# Side-chain substitutions in a minibinder against a PepSY-like protein

The starting design is a 64-residue minibinder with three helices, and the prediction gives it no definite place on its target, a putative beta-lactamase-inhibitor-like PepSY-like domain-containing protein from Spirosoma. Nothing here was measured experimentally; all structures and binding effects are computed.

Target sequence: MRHLTPLVLLLGTLTGTIQAQLIPAKQVPIPVQQALRKLHPAVQHLQWERAAPYYEAIFTLNQNHRAIKFDVKGQVAETEVGIPITSLPPVISTYIKQHYPNERMQAAETVTKANGSMHYEIRITGMEVVFDKAGTYIEEEKD

Starting binder sequence: SMWDEFKKFVKQNPKANEKDFEKFMKELLKREEEKNGGKKLSPAKRRRIFQYYEKIWRKIQRRR

Predicted starting complex, target first:
């Protein structure tokens, strides 16, 4: 009888980094799961990501994507909400057309932090462009 | 499922660029239509599904 090879996982950091970002719901702290259920009792296509020190729920609600970062106690640190590009303040659309004339706006989100501050993120090829709630340019976040 | 296929794509293609992701999503959505008797998804629904998976993919790409 030959010996069974020891169960040694040869997963490198790159492979582990990709897999470690997505986690099954059972690895999410109970207070975090309860916090999501209280905020949104019935979400669709729910996935969880470990983004230390946070747990991030990514899901669909009202046909748009949302993401919520929770601390380990279930307190909301940040909420991202997908919005129609047509709902953007016109100053944002004008800025994008003027400064990125060859780019198409691919997606738009609002990002709200725990303190209630809000900004817009606009997806174009290679980056997200960030605007405050008044529609004033803040920065580019290159991929 | 679409989710299982997406996880496989991410694992097998750690250096995928935006064009690779778009090609994968086009093929994924076509297979979903075939599973539903060839019924085409509306452009709005295709866009929403694409955006959902793109958001997850980009969050994964930002991790090291």
């Amino acid at each position: 009888m030959r010996h069974l090879t020891p169960l040694v996982l040869l997963l490198g950091t790159l492979t582990g980094t990709i897999q470690a970002q997505l986690i099954p719901a059972k690895q999410v702290p109970i207070p975090v799961q309860q916090a999501l259920r209280k905020l949104h009792p019935a979400v669709q296509h729910l996935q969880w990501e470990r983004a230390a020190p946070y747990y991030e729920a990514i899901f669909t609600l009202n046909q748009n994507h949302r993401a919520i970062k929770f601390d380990v106690k279930g307190q909301v640190a940040e909420t991202e909400v997908g919005i129609p590009i047509t709902s953007l303040p016109p100053v944002i659309s004008t800025y994008i057309k003027q400064h990125y004339p060859n780019e198409r706006m691919q997606a738009a989100e609002t990002v709200t932090k725990a303190n209630g501050s809000m900004h817009y993120e606009i997806r174009i090829t290679g980056m997200e462009v960030v605007f405050d709630k008044a529609g004033t340019y803040i920065e580019e976040e290159k991929d | 499922s679409m989710w299982d296929e997406f996880k496989k794509f991410v694992k097998q293609n750690p250096k995928a660029n935006e064009k690779d992701f778009e090609k994968f999503m086009k093929e994924l959505l076509k297979r979903e239509e075939e599973k539903n008797g060839g019924k085409k998804l509306s452009p709005a629904k295709r866009r929403r599904i694409f955006q959902y998976y793109e958001k997850i993919w980009r969050k994964i790409q930002r991790r090291r």

Each round modifies the best design so far, called the reference, and is compared with it. Substitutions are always in the binder, and target residues are identified as such.

## Round 1: R58F

R58F, in helix 3, scores below the starting design. A flexible cation gives way to an aromatic ring, but neither version docks reliably, so no contact explains the loss. The start remains the reference.

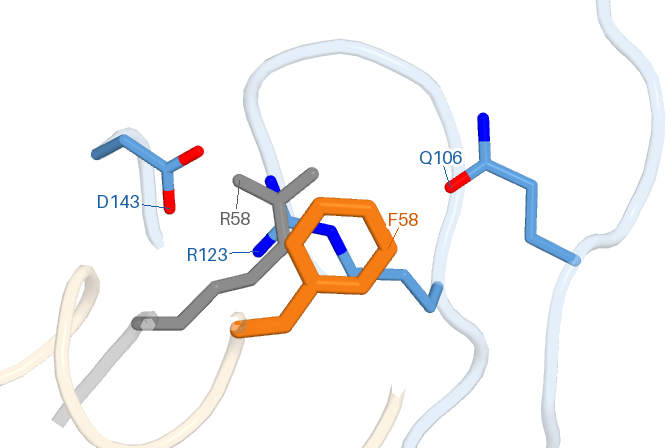
R58F near target Q106, R123 and D143, with the old side chain in gray, the new one in orange and target residues in blue. Throughout, dashed lines are the polar contacts of just the one model drawn; the description keeps to bonds found in a majority of the models.

## Round 2: K59E/I60L/R64Y

The predicted effect of K59E/I60L/R64Y is negative. The substitutions make the end of helix 3 and its tail less positive. With the binder's placement still uncertain, the structure offers no explanation, and the set is dropped.

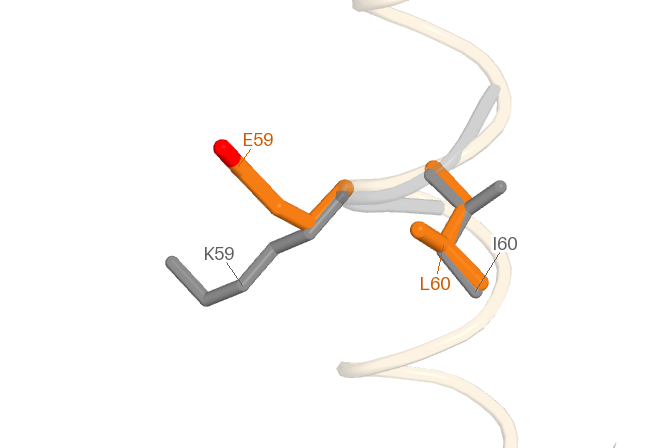
K59E and I60L, with the old binder laid onto the new pose and no target residue near enough to draw.

## Round 3: E18Q

E18Q comes out about level with the reference. Exchanging this helix 2 carboxylate for an amide leaves the binder without a settled pose, so the result says little about what the position could do in an interface. E18 stays.

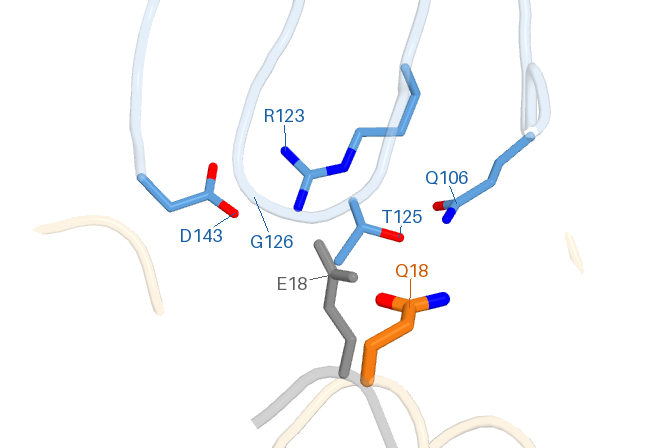
E18Q with target Q106, R123, T125, G126 and D143.

## Round 4: Q51L/E54F/K59V

Q51L/E54F/K59V is predicted to bind far better and becomes the reference. The binder now has a defined pose, with helix 3 lying against the target. L51 rests on target H65 and A107, F54 on target R123, and V59 on target Q21, L22 and E49.

Three polar side chains along one side of the helix have become nonpolar, which plausibly creates a face that is easier to bury. Even charged target residues offer carbon surfaces for such packing. The substitutions arrive together, so none can take the credit alone.

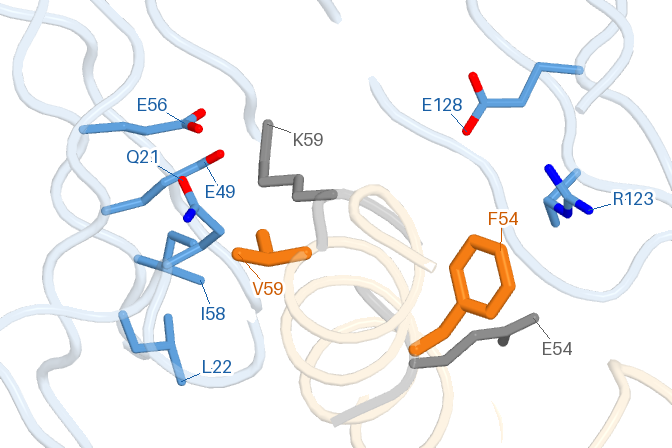
K59V and E54F among target residues including Q21, L22, E49 and R123.

## Round 5: W3Y/K45T/Y52Q

W3Y/K45T/Y52Q comes out far behind in the prediction and is discarded. In the reference, W3 of helix 1 touches target Q47, and K45 hydrogen-bonds to target Q63. Y52 lies against target H45, I58, F59 and T60 while hydrogen-bonding to the backbone of that histidine.

The variant no longer docks reliably. Glutamine cannot reproduce the broad surface of a tyrosine ring, making Y52Q a reasonable suspect, although the other two may contribute.

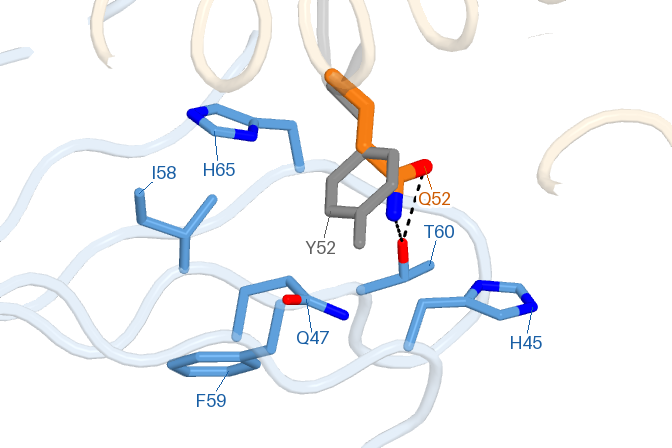
Y52Q with target residues including H45, I58, F59 and T60.

## Round 6: E22N

E22N scores above the reference and is carried forward. In helix 2, the glutamate's hydrogen bond to target T125 is replaced by one from asparagine to target Q106. The shorter, neutral amide can both donate and accept hydrogen bonds, which may suit these uncharged polar partners better than a carboxylate does.

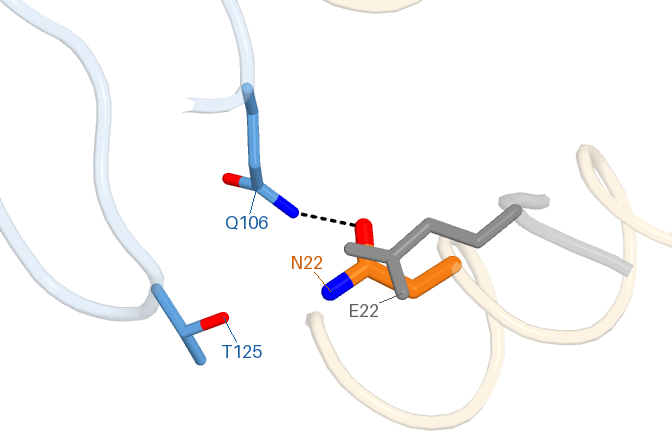
E22N beside target Q106 and T125.

## Round 7: R48Q

R48Q has a large positive predicted effect, giving a new reference. The arginine simply leans on target N64. Glutamine keeps that contact, adds packing against target G82 and hydrogen-bonds to the backbone of target H65. One helical turn away, binder K45 also gains packing and a hydrogen bond with target Q63.

The smaller side chain probably lets this part of helix 3 sit more snugly. A backbone group is also an attractive partner, since it moves less than a side chain.

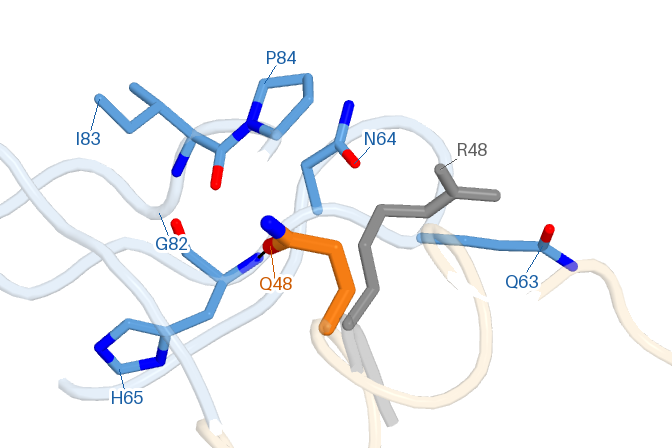
R48Q with target residues including Q63, N64, H65 and G82.

## Round 8: F50V/L51E/I60H

F50V/L51E/I60H scores far below the reference and is not kept. V50 gives up the phenylalanine's packing on target Q106 and only grazes target R123. E51 retains the leucine's contacts and forms a salt bridge with target R123, but also sits near the negative charge of target E109. H60 reaches target L22.

Although Q48 and K55 pick up contacts, N22 and R47 lose theirs with target Q106, and K55 loses its bridge to target E128. A new salt bridge evidently need not compensate for disruption around it.

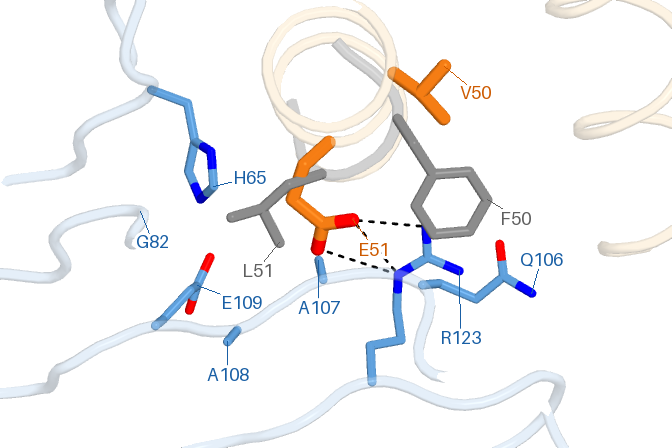
L51E and F50V with target residues including H65, Q106, E109 and R123.

## Round 9: R58K

The predicted effect of R58K is neutral, and R58 stays. Arginine bridges to target E128 but lies close to the like-charged target R123, whereas lysine merely brushes target D143. Perhaps attraction and repulsion roughly cancel, so that giving up both costs little.

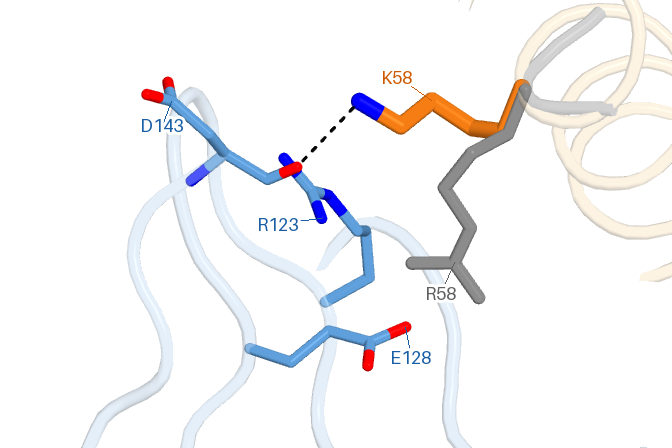
R58K near target R123, E128 and D143.

## Round 10: K7R/R47K/F50G

With K7R/R47K/F50G, the design is predicted to bind worse, so the reference stands. Position 7 in helix 1 has no lasting target contact in either form. K47 keeps the arginine's packing on target I85 and Q106, but loses a hydrogen bond to the backbone of target M105 and approaches the positive target R104. G50 loses the ring's contact with target Q106, and glycine also tends to destabilize helices. Either helix 3 substitution could explain the decline.

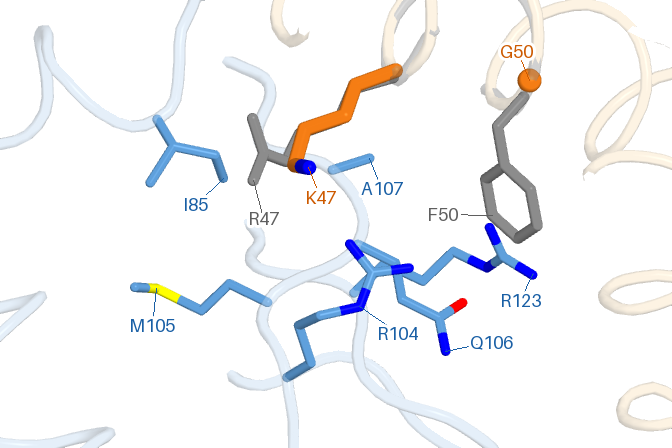
R47K and F50G with target residues including I85, R104, M105 and Q106.

## Round 11: R47K/K55F/R62I

R47K/K55F/R62I falls far behind in the prediction and is rejected. The variant has no dependable pose. In the reference, K55 lies across target H65 and forms salt bridges with target E80, E109 and E128, while R62 pairs with target E49. Nonpolar replacements cannot balance these acids. Removing the lysine from its acidic cluster is a likely cause, though it is not tested separately.

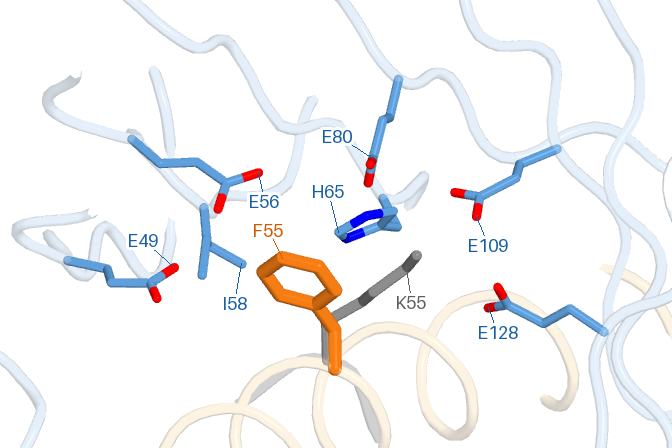
K55F laid onto the earlier design's pose, with target residues including H65, E80, E109 and E128.

## Round 12: E18D/F50M/L51A

For E18D/F50M/L51A, the predicted effect is strongly negative, and the reference is unchanged. E18 bridges to target R123, touches target T125 and hydrogen-bonds to the backbone of target G126. Aspartate, one methylene shorter, loses these contacts yet remains near the negative target D143.

M50 makes no consistent contact, and A51 scarcely reaches target H65 and A107. The pose shifts, with Q48 and K55 finding extra partners while N22 and K45 lose their hydrogen bonds. Reduced reach and packing at several sites may act together here.

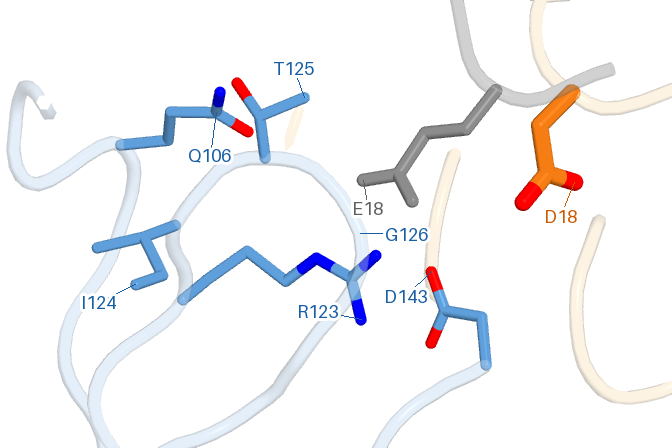
E18D with target residues including R123, T125, G126 and D143.

## Round 13: K55F/I56T/R58A

K55F/I56T/R58A is predicted to bind much worse and is set aside. The salt bridges of K55 and R58 disappear, along with I56's packing on target Q47 and I58. The binder adopts a different pose, in which F55 meets target T110 and M118, T56 hydrogen-bonds to target R66, and A58 has no stable partner. These contacts appear to be poor replacements for the original ones.

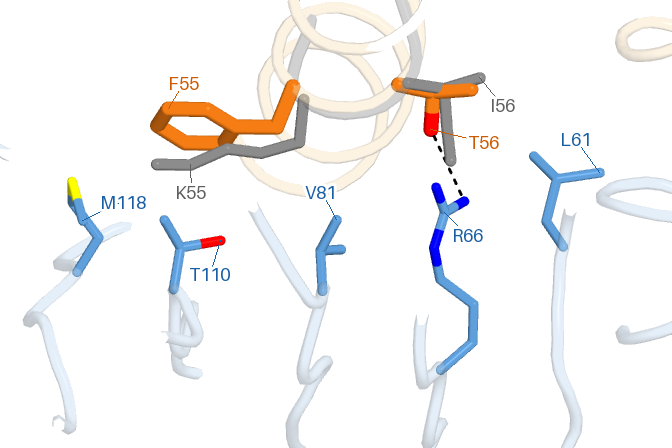
K55F and I56T, with the old binder laid onto the new pose near target residues including R66, T110 and M118.

## Round 14: F6N/F50S/L51M

F6N/F50S/L51M scores below the reference and is dropped. Methionine preserves the leucine's packing on target H65 and A107, but S50 loses touch with target Q106. The hydrogen bonds from N22 to target Q106 and from K45 to target Q63 also go, as does K55's bridge to target E128. Position 6 makes no regular target contact, so any effect of F6N is probably indirect, perhaps through the binder's own fold.

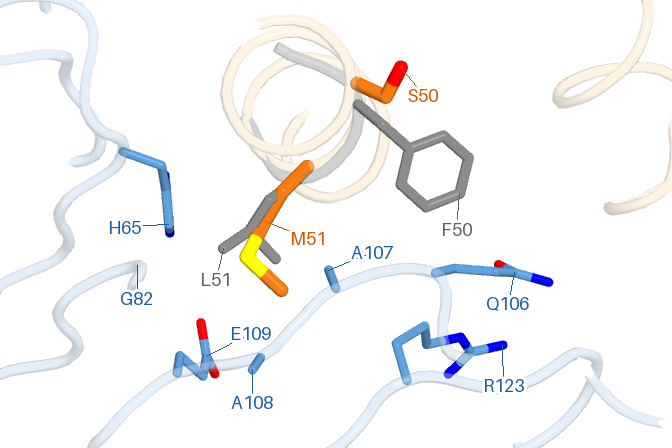
L51M and F50S with target residues including H65, Q106 and A107.

## Round 15: E18L/R47L/R62W

The prediction puts E18L/R47L/R62W far behind, and it is not carried forward. The new side chains cannot supply E18's salt bridge to target R123, R47's hydrogen bond to the backbone of target M105, or R62's bridge to target E49, and the pose becomes uncertain. The contrast with round 4 suggests that the value of nonpolar surface depends on where it goes and what it replaces.

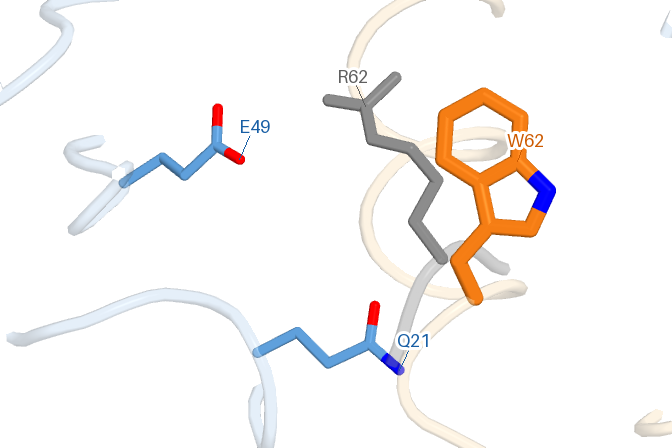
R62W laid onto the earlier design's pose, beside target Q21 and E49.

## Round 16: F54I

F54I scores about the same as the reference, which keeps F54. Isoleucine also rests against target R123, suggesting that this contact needs no aromatic ring. Nearby, R47 and L51 gain some packing, K45 loses some, and K55 exchanges its bridges to target E109 and E128 for one to target E56.

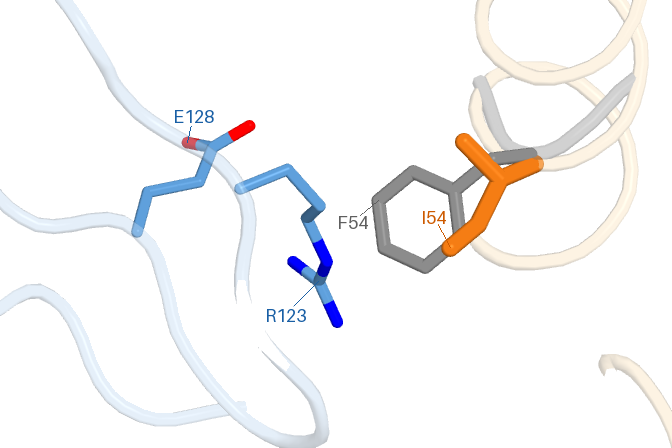
F54I beside target R123 and E128.

## Round 17: A44N/R47S/R63Q

A44N/R47S/R63Q comes out ahead in the prediction and becomes the reference. Two previously unengaged positions at opposite ends of helix 3 now make contact: binder N44 with target P84, and binder Q63 with target Q21. S47 gives up the arginine's contacts with target I85, M105 and Q106 and sits against target A107. R62's bridge to target E49 is lost too.

The longer contact surface may outweigh these losses, though the individual effects are unresolved. The old interactions of R47 and R62 are dispensable in this setting.

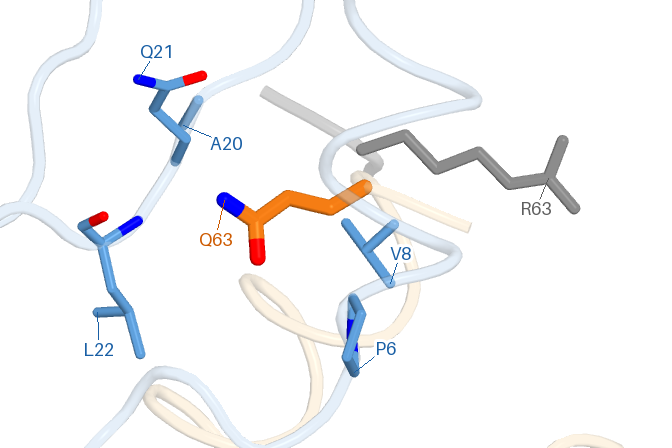
R63Q with target P6, V8, A20, Q21 and L22.

## Round 18: L51A

L51A is predicted to bind about equally well, and L51 is retained. Leucine touches target H65, A107 and E109, while alanine reaches only the histidine. S47 loses its contact with target A107. K55 trades its bridges to target E109 and E128 for one to target E56 and packing on target I58, which may compensate.

This tolerance suggests that L51A alone does not explain round 12, although the reference has changed since then.

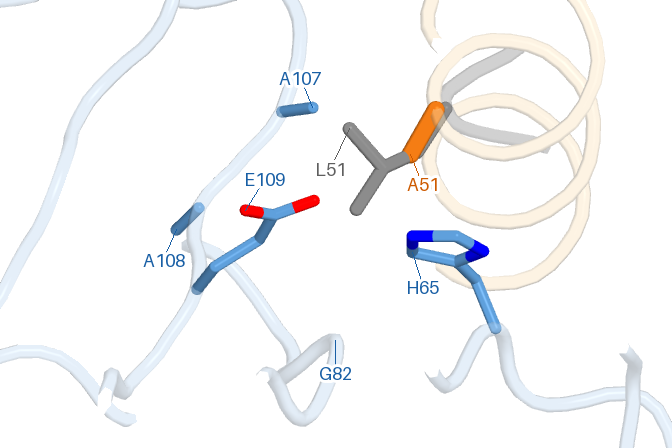
L51A with target H65, G82, A107, A108 and E109.

## Round 19: F54K/K55L/I56E

F54K/K55L/I56E has a large negative predicted effect and is discarded. No reliable pose remains. Judging from the reference, K54 would put a positive charge beside target R123, and L55 would leave the target's acidic cluster without its lysine. E56 would bring a carboxylate to where isoleucine fits against target L22, Q47 and I58. Any of these mismatches could contribute.

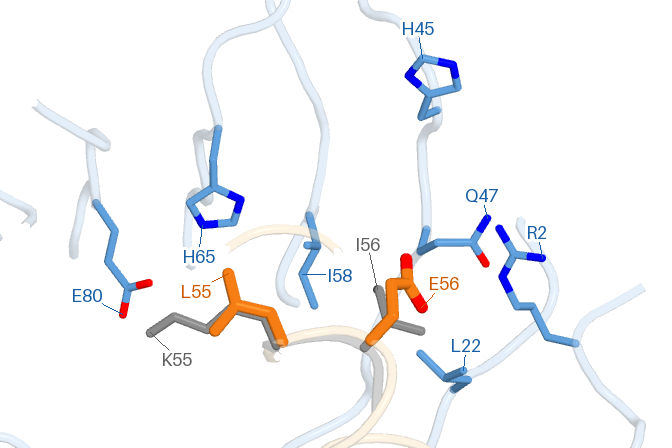
K55L and I56E laid onto the earlier design's pose, with target residues including L22, Q47, I58, H65 and E80.

## The final design and what the target wants

The best design is the reference from round 17, which scores far above the start and has a confidently predicted interface. It carries E22N/A44N/R47S/R48Q/Q51L/E54F/K59V/R63Q.

Final binder sequence: SMWDEFKKFVKQNPKANEKDFNKFMKELLKREEEKNGGKKLSPNKRSQIFLYYFKIWRVIQRQR

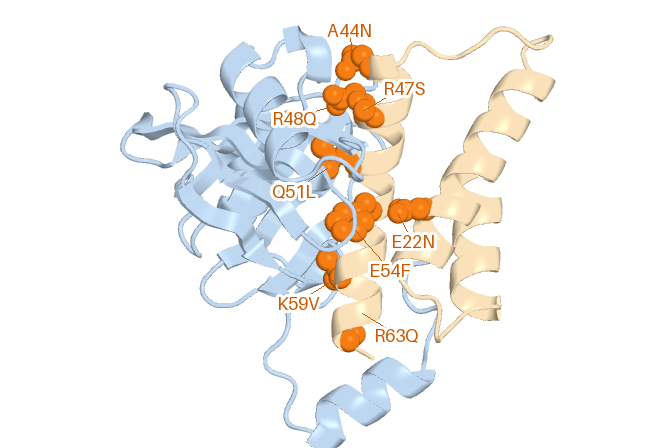
The whole final complex, with the target in pale blue, the binder in pale orange and side chains that differ from the start as orange spheres.

The predictions favor an interface carried by helix 3, with nonpolar side chains at binder positions 51, 54, 56 and 59. There is some freedom of shape, since alanine at 51 and isoleucine at 54 are each tolerated. F50 and Y52 seem worth keeping for their aromatic packing, as does W3 in helix 1, although these residues and I56 are replaced only in combinations.

Among polar positions, the clearest evidence favors neutral amides at 22 and 48, each supported by a single substitution. In the final model, N22 hydrogen-bonds to target Q106 and T125, and Q48 to the backbone of target H65 and G82. Binder N44, S47 and Q63 are favored as a group.

Charge appears most useful at K55, facing the target's glutamates, and at E18, reaching target R123, though both conclusions rest on combined substitutions. Position 58 accepts arginine or lysine. The predictions disfavor sets that make 55 nonpolar, make 56 polar, shorten E18 or make it hydrophobic, remove the rings at 50 or 52, or put an acid at 51 beside target E109.